# A minibinder for an archaeal MazF toxin, followed mutation by mutation

The target is MazF from Euryarchaeota, annotated as a transcriptional modulator of MazE/toxin; the chain used here may be one domain of the full protein. MazF proteins are best known as the toxin half of a toxin–antitoxin pair, cutting RNA when their partner is absent.

Target sequence: MIIEQRDIVLIHFPFTDLSRTKKRPVLVVSSDEFNRLSEDVIVVQITSNLRSGFEEYNVRISNDDLEICYGKPIIPSIVKPYIIFSLDKGLIIKKIGKLNEDKFREVLEKLKEVIFPQ

The site on the target combines three kinds of surface. Lys22, Lys23, Arg24, Lys72 and Lys94 make much of it positively charged. Leu10, Pro25 and Ile96 form a greasy patch, with Ile75 offering another nonpolar contact. Thr47 and the loop from Ser48 to Gly53 supply mostly polar groups, with Arg51 adding another positive charge.

The binder is a 90-residue bundle of three helices. Helix 1 makes most of the contacts, helix 2 adds several, and helix 3 contributes at the edge.

Starting binder sequence: DDDDLADLIFMLGQDIVDAIKEGSNPGQIEELMKVLRKFLEEFKEKTDDLSAVTDFLNDLKEELKEIIAKNEGNKELAEEFLKLLDEFLS

Predicted structure:
Amino acid sequence: MIIEQRDIVLIHFPFTDLSRTKKRPVLVVSSDEFNRLSEDVIVVQITSNLRSGFEEYNVRISNDDLEICYGKPIIPSIVKPYIIFSLDKGLIIKKIGKLNEDKFREVLEKLKEVIFPQ
Amino acid sequence: DDDDLADLIFMLGQDIVDAIKEGSNPGQIEELMKVLRKFLEEFKEKTDDLSAVTDFLNDLKEELKEIIAKNEGNKELAEEFLKLLDEFLS
């Protein structure tokens, strides 16, 4: 399975008891160049709890923001760019969709705000 | 289609439990539970074999029971969600 930047993927969440499966959606933010070289991808969390975390840094996404949708429409959700981690590609279950370029740019701008002094 | 609906149930169910533990806005949590109820009803109508989601839902119930026992987050919504899951699994 080829994983690209802006892909939304379903994963086995890496911080759970191995006897119990938790499945979560994440957004791939690492570049395609990085993704080809590494066994990992860099991802940020997605949740349908629109009021989660820090509203100033959340990015709202809906099905209209998907360039590609693999199967059923997503429900309205947020991307939390401040919940960022490295993920082994072997933990990726399937592709859910791909975020369009405009919305992805919005995610990157919020990620910059988290990391860089304003 | 069946696998996609099960995956939506997995993601949304976990989001609801997380939101309850966080003490998130009750109105938002109620809306998510309404959506999950629709997904569960659709799954039951389209699938004769519920085993694809049963283990996951039982895991959610155990997590909810822990929330209630520890008085974490929103206990009342945890009880409401547990009742929803019991109704589906019965």
């Amino acid at each position: 399975m080829i994983i690209e930047q802006r892909d939304i993927v379903l994963i086995h969440f890496p911080f759970t008891d191995l006897s119990r499966t938790k499945k979560r959606p994440v957004l791939v933010v690492s570049s395609d160049e990085f993704n080809r070289l590494s066994e990992d991808v860099i991802v940020v969390q997605i949740t349908s709890n629109l009021r989660s975390g820090f509203e100033e840094y959340n990015v709202r996404i809906s099905n209209d923001d998907l360039e590609i949708c693999y199967g059923k429409p997503i429900i309205p959700s947020i991307v939390k760019p401040y919940i960022i981690f490295s993920l082994d590609k072997g933990l990726i279950i399937k592709k859910i969709g791909k975020l369009n370029e405009d919305k992805f740019r919005e995610v990157l701008e919020k990620l910059k705000e988290v990391i860089f002094p304003q | 289609d069946d696998d996609d609906l099960a995956d939506l149930i997995f993601m949304l169910g976990q989001d609801i439990v997380d939101a309850i533990k966080e003490g998130s806005n009750p109105g938002q949590i109620e809306e998510l539970m309404k959506v999950l109820r629709k997904f569960l009803e659709e799954f039951k109508e389209k699938t004769d074999d519920l085993s694809a989601v049963t283990d996951f839902l039982n895991d959610l119930k155990e997590e909810l029971k822990e929330i209630i026992a520890k008085n974490e987050g929103n206990k009342e919504l945890a009880e409401e969600f547990l009742k929803l899951l019991d109704e589906f699994l019965s």

Every structure and every verdict below is computed, from a model that scores predicted interfaces; nothing has been measured at the bench. Each round alters the incumbent, the best design so far, and is compared with it.

## Serine in place of Leu32

Leu32, on the binder's helix 2, rests against the target's Ser48 and Asn49. The mutation swaps a large nonpolar side chain for a small polar one.

The result is a predicted loss, and the incumbent stays. Ser32 has no lasting contact with the target. Nearby, the binder's Ala19 and Ser24 lose their contacts with Asn49, though the backbone of Asp15 gains a hydrogen bond to it. Serine is probably too small to fill leucine's place.

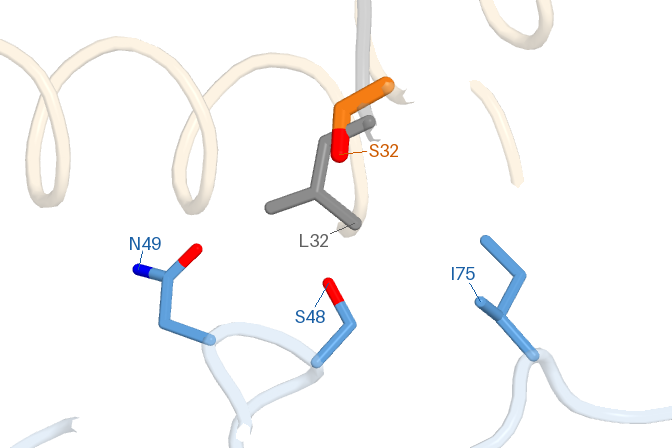
Serine in place of Leu32, with the old side chain in gray, the new one in orange and the target's Ser48, Asn49 and Ile75 in blue. Throughout, dashed lines are the polar contacts of just the one model drawn; a bond that most other predictions lack is treated as absent in the text.

## Serine in place of Asp15

Asp15 sits on helix 1, where it packs against the target's Thr47 and hydrogen-bonds to Thr47 and Ser48, including the Ser48 backbone. Serine is shorter and carries no charge.

This round brings a large predicted loss, so Asp15 remains. The model does not settle on a trustworthy placement for the variant, so its contacts cannot explain the result. What can be said is that serine is a poor substitute for the aspartate's shape and charge here.

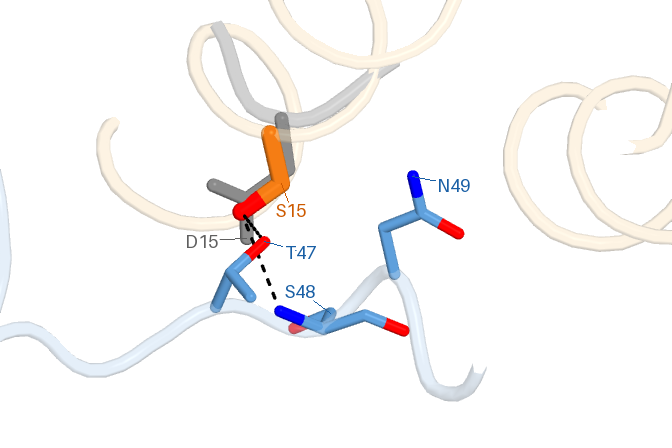
Serine in place of Asp15, near the target's Thr47, Ser48 and Asn49.

## Asparagine in place of Leu32

The mutation returns to Leu32 and its packing against the target's Ser48 and Asn49, this time with a polar side chain closer to leucine in size.

Again there is a predicted loss, and leucine is kept. Asn32 only grazes Ser48 and Asn49. The Ala19 and Ser24 contacts with Asn49 disappear, as does Gln28's packing on Arg51, while the Asp15 backbone gains a hydrogen bond to Asn49. Since serine and asparagine both fall short, the position seems to favor a nonpolar side chain.

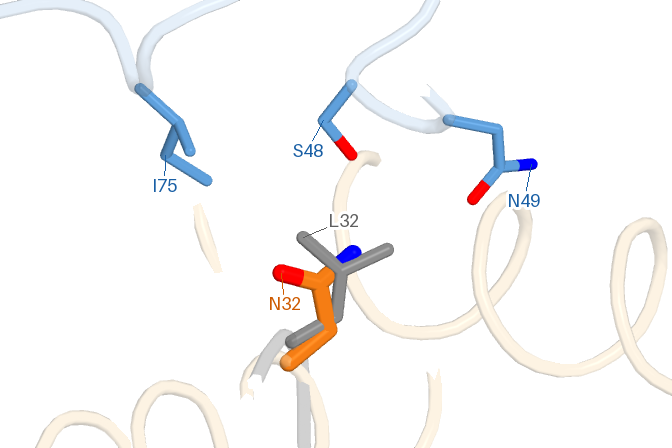
Asparagine in place of Leu32, near the target's Ser48, Asn49 and Ile75.

## Arginine in place of Gln14

Gln14, on helix 1, packs against the target's Lys22. Arginine is longer and brings a positive charge.

The outcome is a predicted loss, and the mutation is dropped. Arg14 does reach the backbone of the target's Thr21 with a hydrogen bond and packs on Arg24, but its charge lies close to those of Lys22 and Arg24. Glu63 on helix 3 also loses its salt bridge with Lys22. Repulsion between like charges is the likely cost.

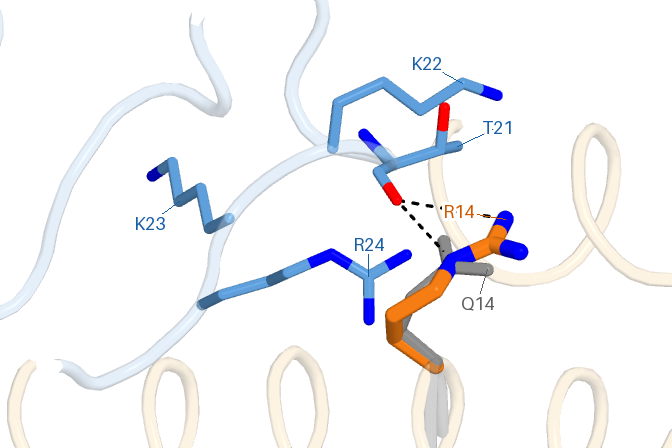
Arginine in place of Gln14, near the target's Thr21, Lys22, Lys23 and Arg24.

## Asparagine in place of Asp18

Asp18, one turn along helix 1 from Gln14, forms a salt bridge with the target's Arg24. Asparagine is nearly the same size but neutral.

The model returns a large predicted loss, and Asp18 stays. Asn18 hardly meets Arg24. Asp15 picks up a salt bridge with that arginine, yet this does not rescue the design, and Gln28 loses its packing on Arg51. With size almost unchanged, the missing negative charge is the likeliest cause.

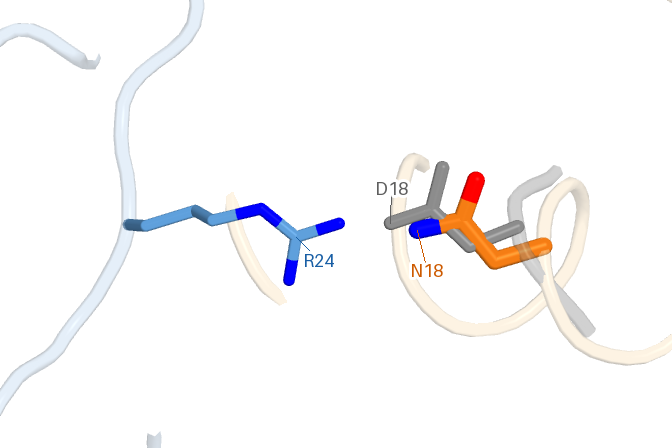
Asparagine in place of Asp18, near the target's Arg24.

## Glutamate in place of Phe10

Phe10, on helix 1, lays its aromatic ring against the target's Lys23. The mutation replaces that ring with a negatively charged chain.

Here the model reports a predicted gain, and Glu10 is carried forward. The new side chain still packs on Lys23 and adds a salt bridge to it. Elsewhere, the binder's Asp59 gains a salt bridge with the target's Arg20. Pairing opposite charges probably suits this lysine better than the ring did.

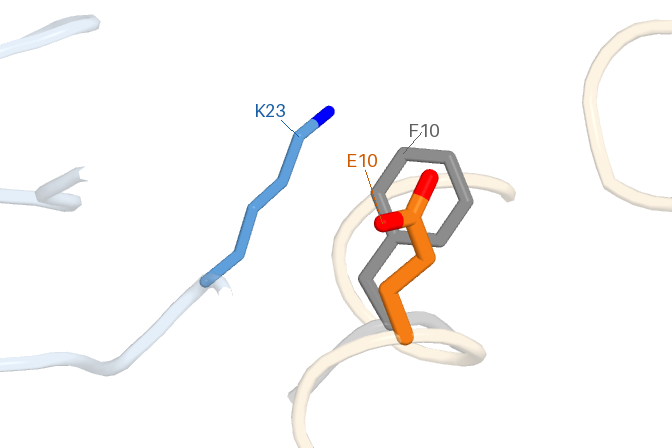
Glutamate in place of Phe10, near the target's Lys23.

## Lysine in place of Glu45

Glu45 lies on helix 2 and has no lasting contact with the target. The mutation reverses its charge.

The change costs the design a predicted loss, and Glu45 is retained. Lys45 makes no lasting contact either, so the contacts do not account for the result. One possibility is that another positive charge is unwelcome on a binder facing such a basic surface.

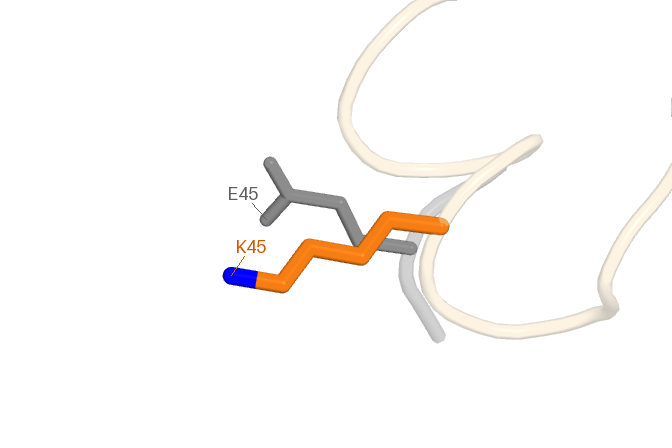
Lysine in place of Glu45, with no target residue close enough to be drawn.

## Glutamate in place of Asp18, phenylalanine in place of Asp59, alanine in place of Glu63

Three acidic positions change together. Asp18 pairs with the target's Arg24, Asp59 with Arg20, and Glu63 with Lys22; the last two are on helix 3.

Together they produce a large predicted loss, and none is kept. Glu18 holds its salt bridge with Arg24 and adds one with Lys22. Phe59 still packs on Arg20 but cannot pair with its charge, and Ala63 touches nothing lastingly. Met11 also loses Ile96, and Gln28 loses Arg51. The two lost negative charges may matter, but the round cannot divide the blame.

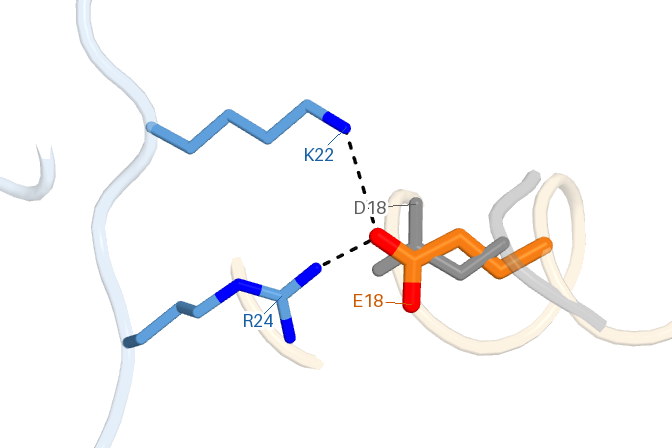
Glutamate in place of Asp18, from the triple mutation, near the target's Lys22 and Arg24.

## Serine in place of Lys38

Lys38 is on helix 2, without lasting target contact. Serine removes its charge and most of its length.

The prediction is essentially level, and the incumbent stands. Ser38 does not engage the target either, which fits a position that has little direct part in the interface.

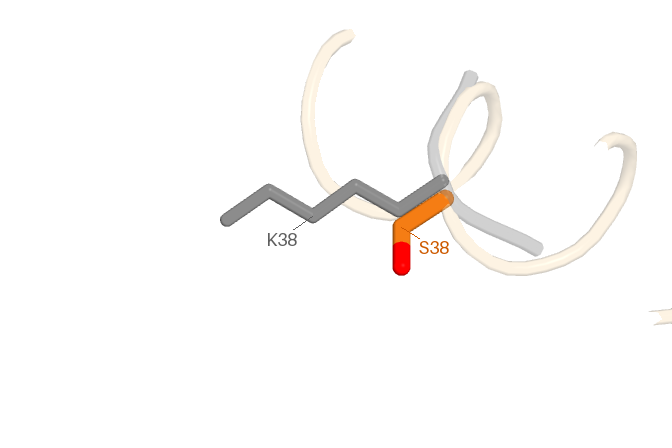
Serine in place of Lys38, with no target residue close enough to be drawn.

## Valine in place of Leu8, phenylalanine in place of Met11, phenylalanine in place of Leu32

All three mutations replace one nonpolar side chain with another. Leu8 packs on the target's Lys72, Met11 fills the patch formed by Leu10, Pro25 and Ile96, and Leu32 packs on Ser48.

The combination suffers a large predicted loss and is set aside. The model gives no dependable placement for the complex, so there are no new contacts to interpret and no way to single out a culprit. Being nonpolar is evidently not enough for this trio; differences in size and shape may matter.

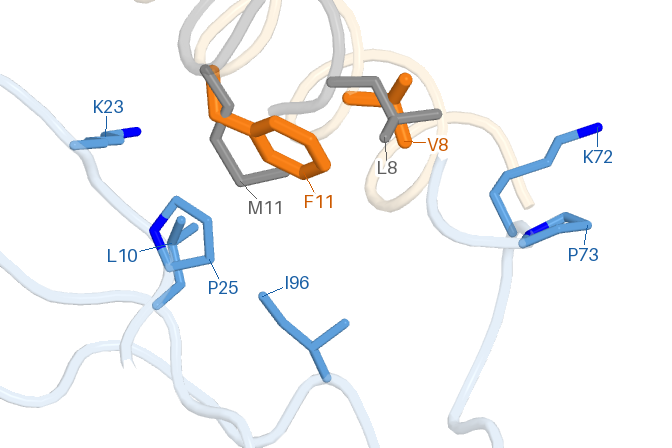
Phenylalanine in place of Met11 and valine in place of Leu8, near the target's Leu10, Lys23, Pro25, Lys72, Pro73 and Ile96.

## Glutamine in place of Leu8

Leu8, on helix 1, packs against the target's Lys72. Glutamine is of similar length but polar.

This round yields a predicted gain, and Gln8 joins Glu10 in the incumbent. The new side chain keeps the packing on Lys72 and also hydrogen-bonds to the backbone of the target's Pro73. That added polar contact, made without giving up the old one, is the likely benefit.

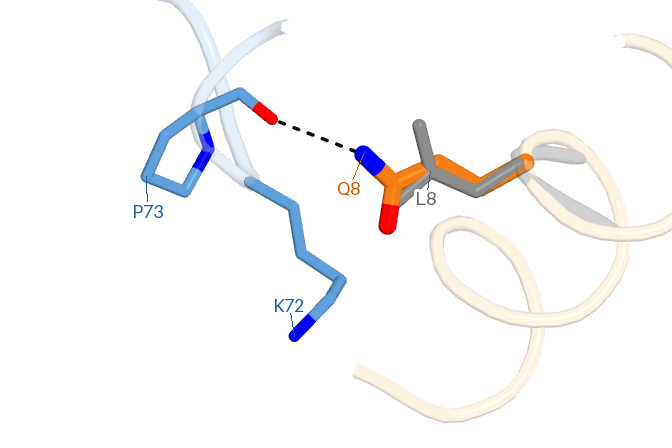
Glutamine in place of Leu8, near the target's Lys72 and Pro73.

## Asparagine in place of Asp7, threonine in place of Gln28, tyrosine in place of Phe39

Asp7, on helix 1, packs on the target's Leu10 and Lys94 and forms salt bridges with Lys23 and Lys94. On helix 2, Gln28 packs on Leu50 and Arg51, and Phe39 on Ile75.

The trio gives a predicted loss, and all three original residues remain. Asn7 keeps Leu10 and a hydrogen bond to Lys23 but loses Lys94. Thr28 keeps only Arg51, Tyr39 just brushes Ile75, and Leu12 loses Ile75 altogether. Losing Asp7's charge is a plausible contributor, though the mutations are not tested apart.

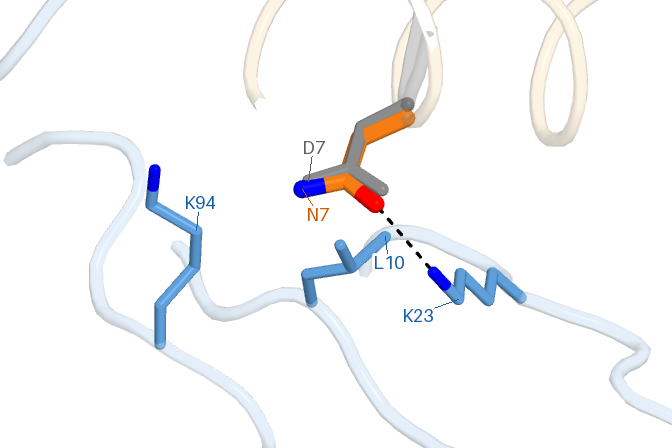
Asparagine in place of Asp7, from the triple mutation, near the target's Leu10, Lys23 and Lys94.

## Tyrosine in place of Glu42

Glu42, on helix 2, forms a salt bridge with the target's Lys72. Tyrosine trades the charge for a bulky aromatic ring.

A predicted loss follows, and Glu42 stays. Tyr42 finds no lasting contact with the target, so the salt bridge goes without replacement, which probably explains the result.

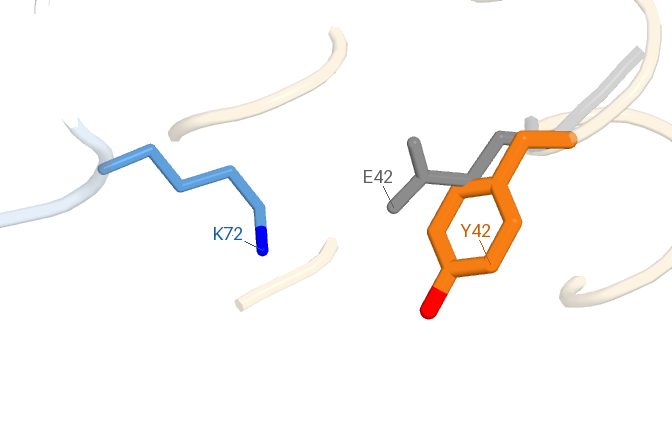
Tyrosine in place of Glu42, near the target's Lys72.

## Aspartate in place of Gln8, aspartate in place of Gln14, leucine in place of Asp15

Three helix 1 positions change. Gln8 packs on the target's Lys72 and hydrogen-bonds to the Pro73 backbone, Gln14 packs on Lys22, and Asp15 holds Thr47 and Ser48.

The verdict is a large predicted loss, and the incumbent is unchanged. There are new contacts: Asp8 pairs with Lys94, while Asp14 pairs with Arg20 and hydrogen-bonds to the Lys23 backbone. But Asp8 gives up Lys72 and Pro73, Leu15 barely meets Pro25 and Ser48, and Asp7 loses Lys94. Leucine cannot replace Asp15's hydrogen bonds, a likely part of the cost, but the shares cannot be separated.

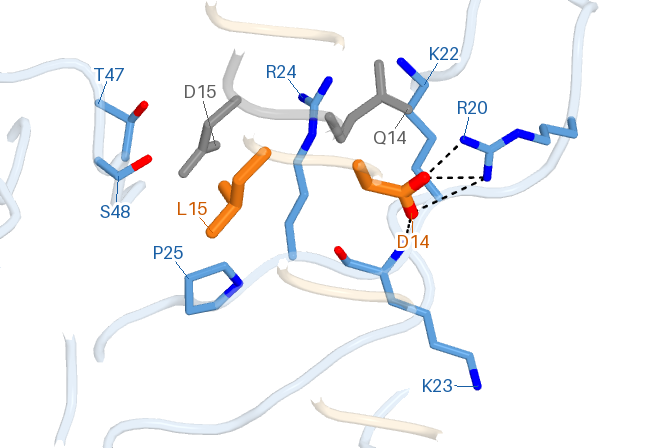
Aspartate in place of Gln14 and leucine in place of Asp15, near the target's Arg20, Lys22, Lys23, Arg24, Pro25, Thr47 and Ser48.

## Tyrosine in place of Gln8

Gln8 again starts with its packing on the target's Lys72 and its hydrogen bond to the Pro73 backbone. Tyrosine is bulkier and aromatic but can still hydrogen-bond.

The model scores this as a predicted loss, and Gln8 is kept. Tyr8 packs on Lys72 and hydrogen-bonds to that residue's backbone instead of Pro73's. Its extra bulk may fit less well, since the contacts alone show an exchange more than a clear deficit.

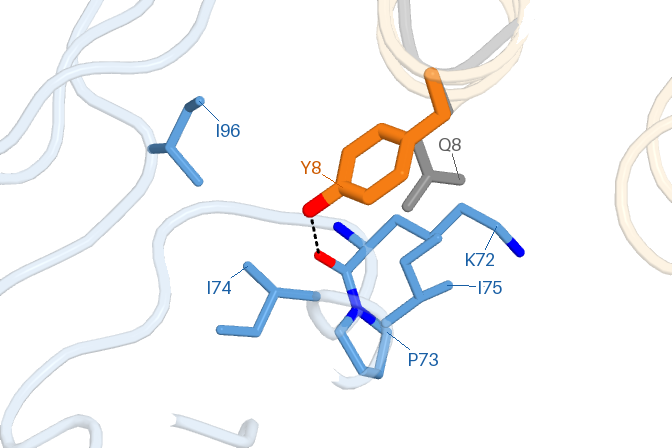
Tyrosine in place of Gln8, near the target's Lys72, Pro73, Ile74, Ile75 and Ile96.

## Glutamine in place of Asp4, tryptophan in place of Asn25, serine in place of Asp59

Asp4, near the start of helix 1, packs on the target's Lys72 and pairs with Lys94. Asn25, in the loop after helix 1, packs on Arg51, and Asp59 on helix 3 lightly touches Arg20.

No real change is predicted, and the incumbent holds its place. Gln4 loses the salt bridge but hydrogen-bonds to the backbones of Tyr70 and Lys72 and packs on Gly71 and Lys72. Trp25 still packs on Arg51, and Ser59 hydrogen-bonds to Arg20. New polar contacts may offset the lost charge pairing, but the set is judged only as a whole.

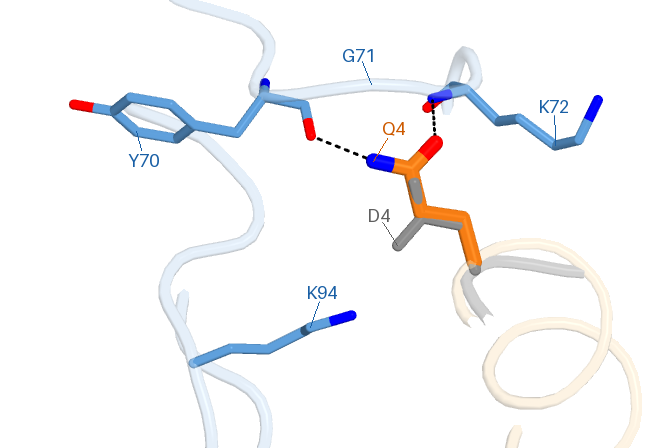
Glutamine in place of Asp4, from the triple mutation, near the target's Tyr70, Gly71, Lys72 and Lys94.

## Isoleucine in place of Val35

Val35, on helix 2, makes only marginal contact with the target's Ile75. Isoleucine is slightly larger and equally nonpolar.

The two designs come out about even, and valine remains. Ile35 touches Ile75 as lightly as before, so the small increase in size apparently adds little.

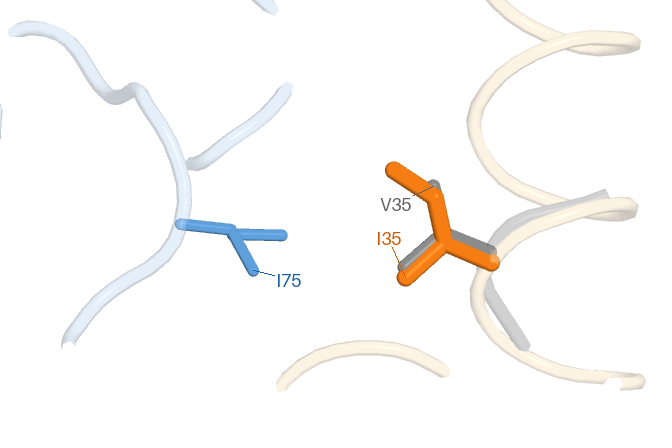
Isoleucine in place of Val35, near the target's Ile75.

## Tyrosine in place of Leu5

Leu5, on helix 1, packs against the target's Lys72. Tyrosine brings an aromatic ring and a polar hydroxyl.

The prediction barely moves, and Leu5 is retained. Tyr5 keeps the packing and adds a hydrogen bond to Lys72, but Glu42 loses its salt bridge with the same lysine. Lys46, previously close to that like charge, no longer is. Gains and losses around Lys72 may simply balance.

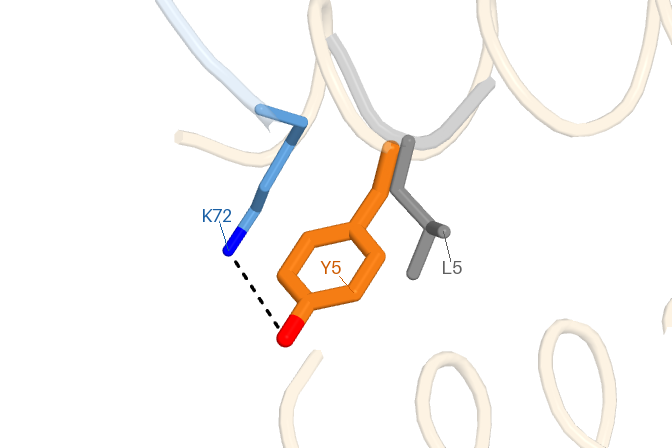
Tyrosine in place of Leu5, near the target's Lys72.

## Glutamate in place of Asp3, asparagine in place of Gln14, aspartate in place of Asn25

Asp3, near the start of helix 1, barely reaches the target's Lys94. Gln14 packs on Lys22, and Asn25 packs on Arg51.

The set earns a predicted gain, and all three mutations are carried forward. Asn14 keeps Lys22 and adds a hydrogen bond to the Lys23 backbone. Glu3 still only skims Lys94, and Asp25 still packs on Arg51, now with a negative charge near a positive one. Asn14's new bond is the clearest change in contacts, but the credit belongs to the set.

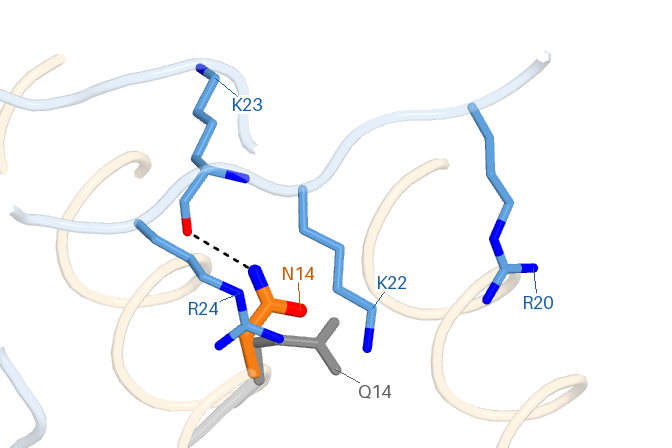
Asparagine in place of Gln14, from the triple mutation, near the target's Arg20, Lys22, Lys23 and Arg24.

## The final design

The last incumbent is the overall best. It differs from the starting binder by Glu3, Gln8, Glu10, Asn14 and Asp25, and amounts to a large predicted gain over it, with a confidently modelled interface.

Final binder sequence: DDEDLADQIEMLGNDIVDAIKEGSDPGQIEELMKVLRKFLEEFKEKTDDLSAVTDFLNDLKEELKEIIAKNEGNKELAEEFLKLLDEFLS

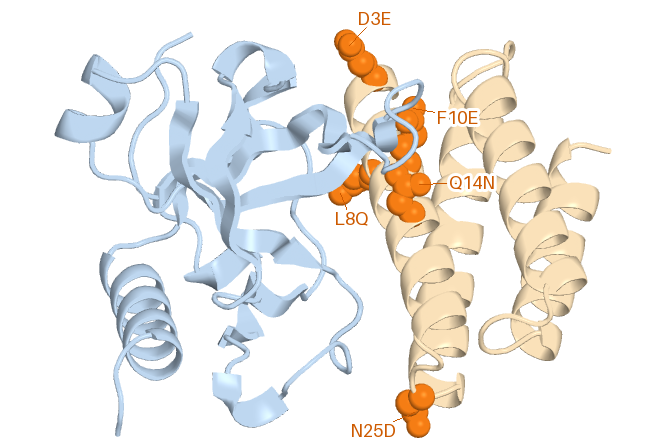
The whole final complex, with the target in pale blue, the binder in pale orange and the side chains that differ from the start as orange spheres.

## What this target wants from a binder

The predictions favor a helix 1 that meets the target's basic surface with well-placed negative charge. Asp18 facing Arg24 is the clearest case, because neutral asparagine costs so much. Glu10 facing Lys23 and Glu42 facing Lys72 also do better than the aromatic residues compared with them. Asp7 and Glu63 make similar pairings, but their replacements were tested only in company. Charge alone is no guarantee: aspartates at positions 8 and 14 came within a combination that fared badly.

Asp15 is best left alone, with its hydrogen bonds to Thr47 and Ser48. Position 8 favors glutamine, which packs on Lys72 while reaching the Pro73 backbone. Position 14 disfavors arginine; asparagine looks promising, though its support comes from a set of three.

Nonpolar contacts matter too. Leu32 outperforms both small and polar replacements beside Ser48 and Asn49. Met11 suits the patch of Leu10, Pro25 and Ile96, although its only replacement was part of a failed combination.

The things to avoid are added positive charge near Lys22 and Arg24, loss of Asp18's charge, and polar substitutions at Leu32. Positions 35 and 38 tolerate the changes tried, as does Leu5 with tyrosine, so they offer room to vary but little sign of improvement.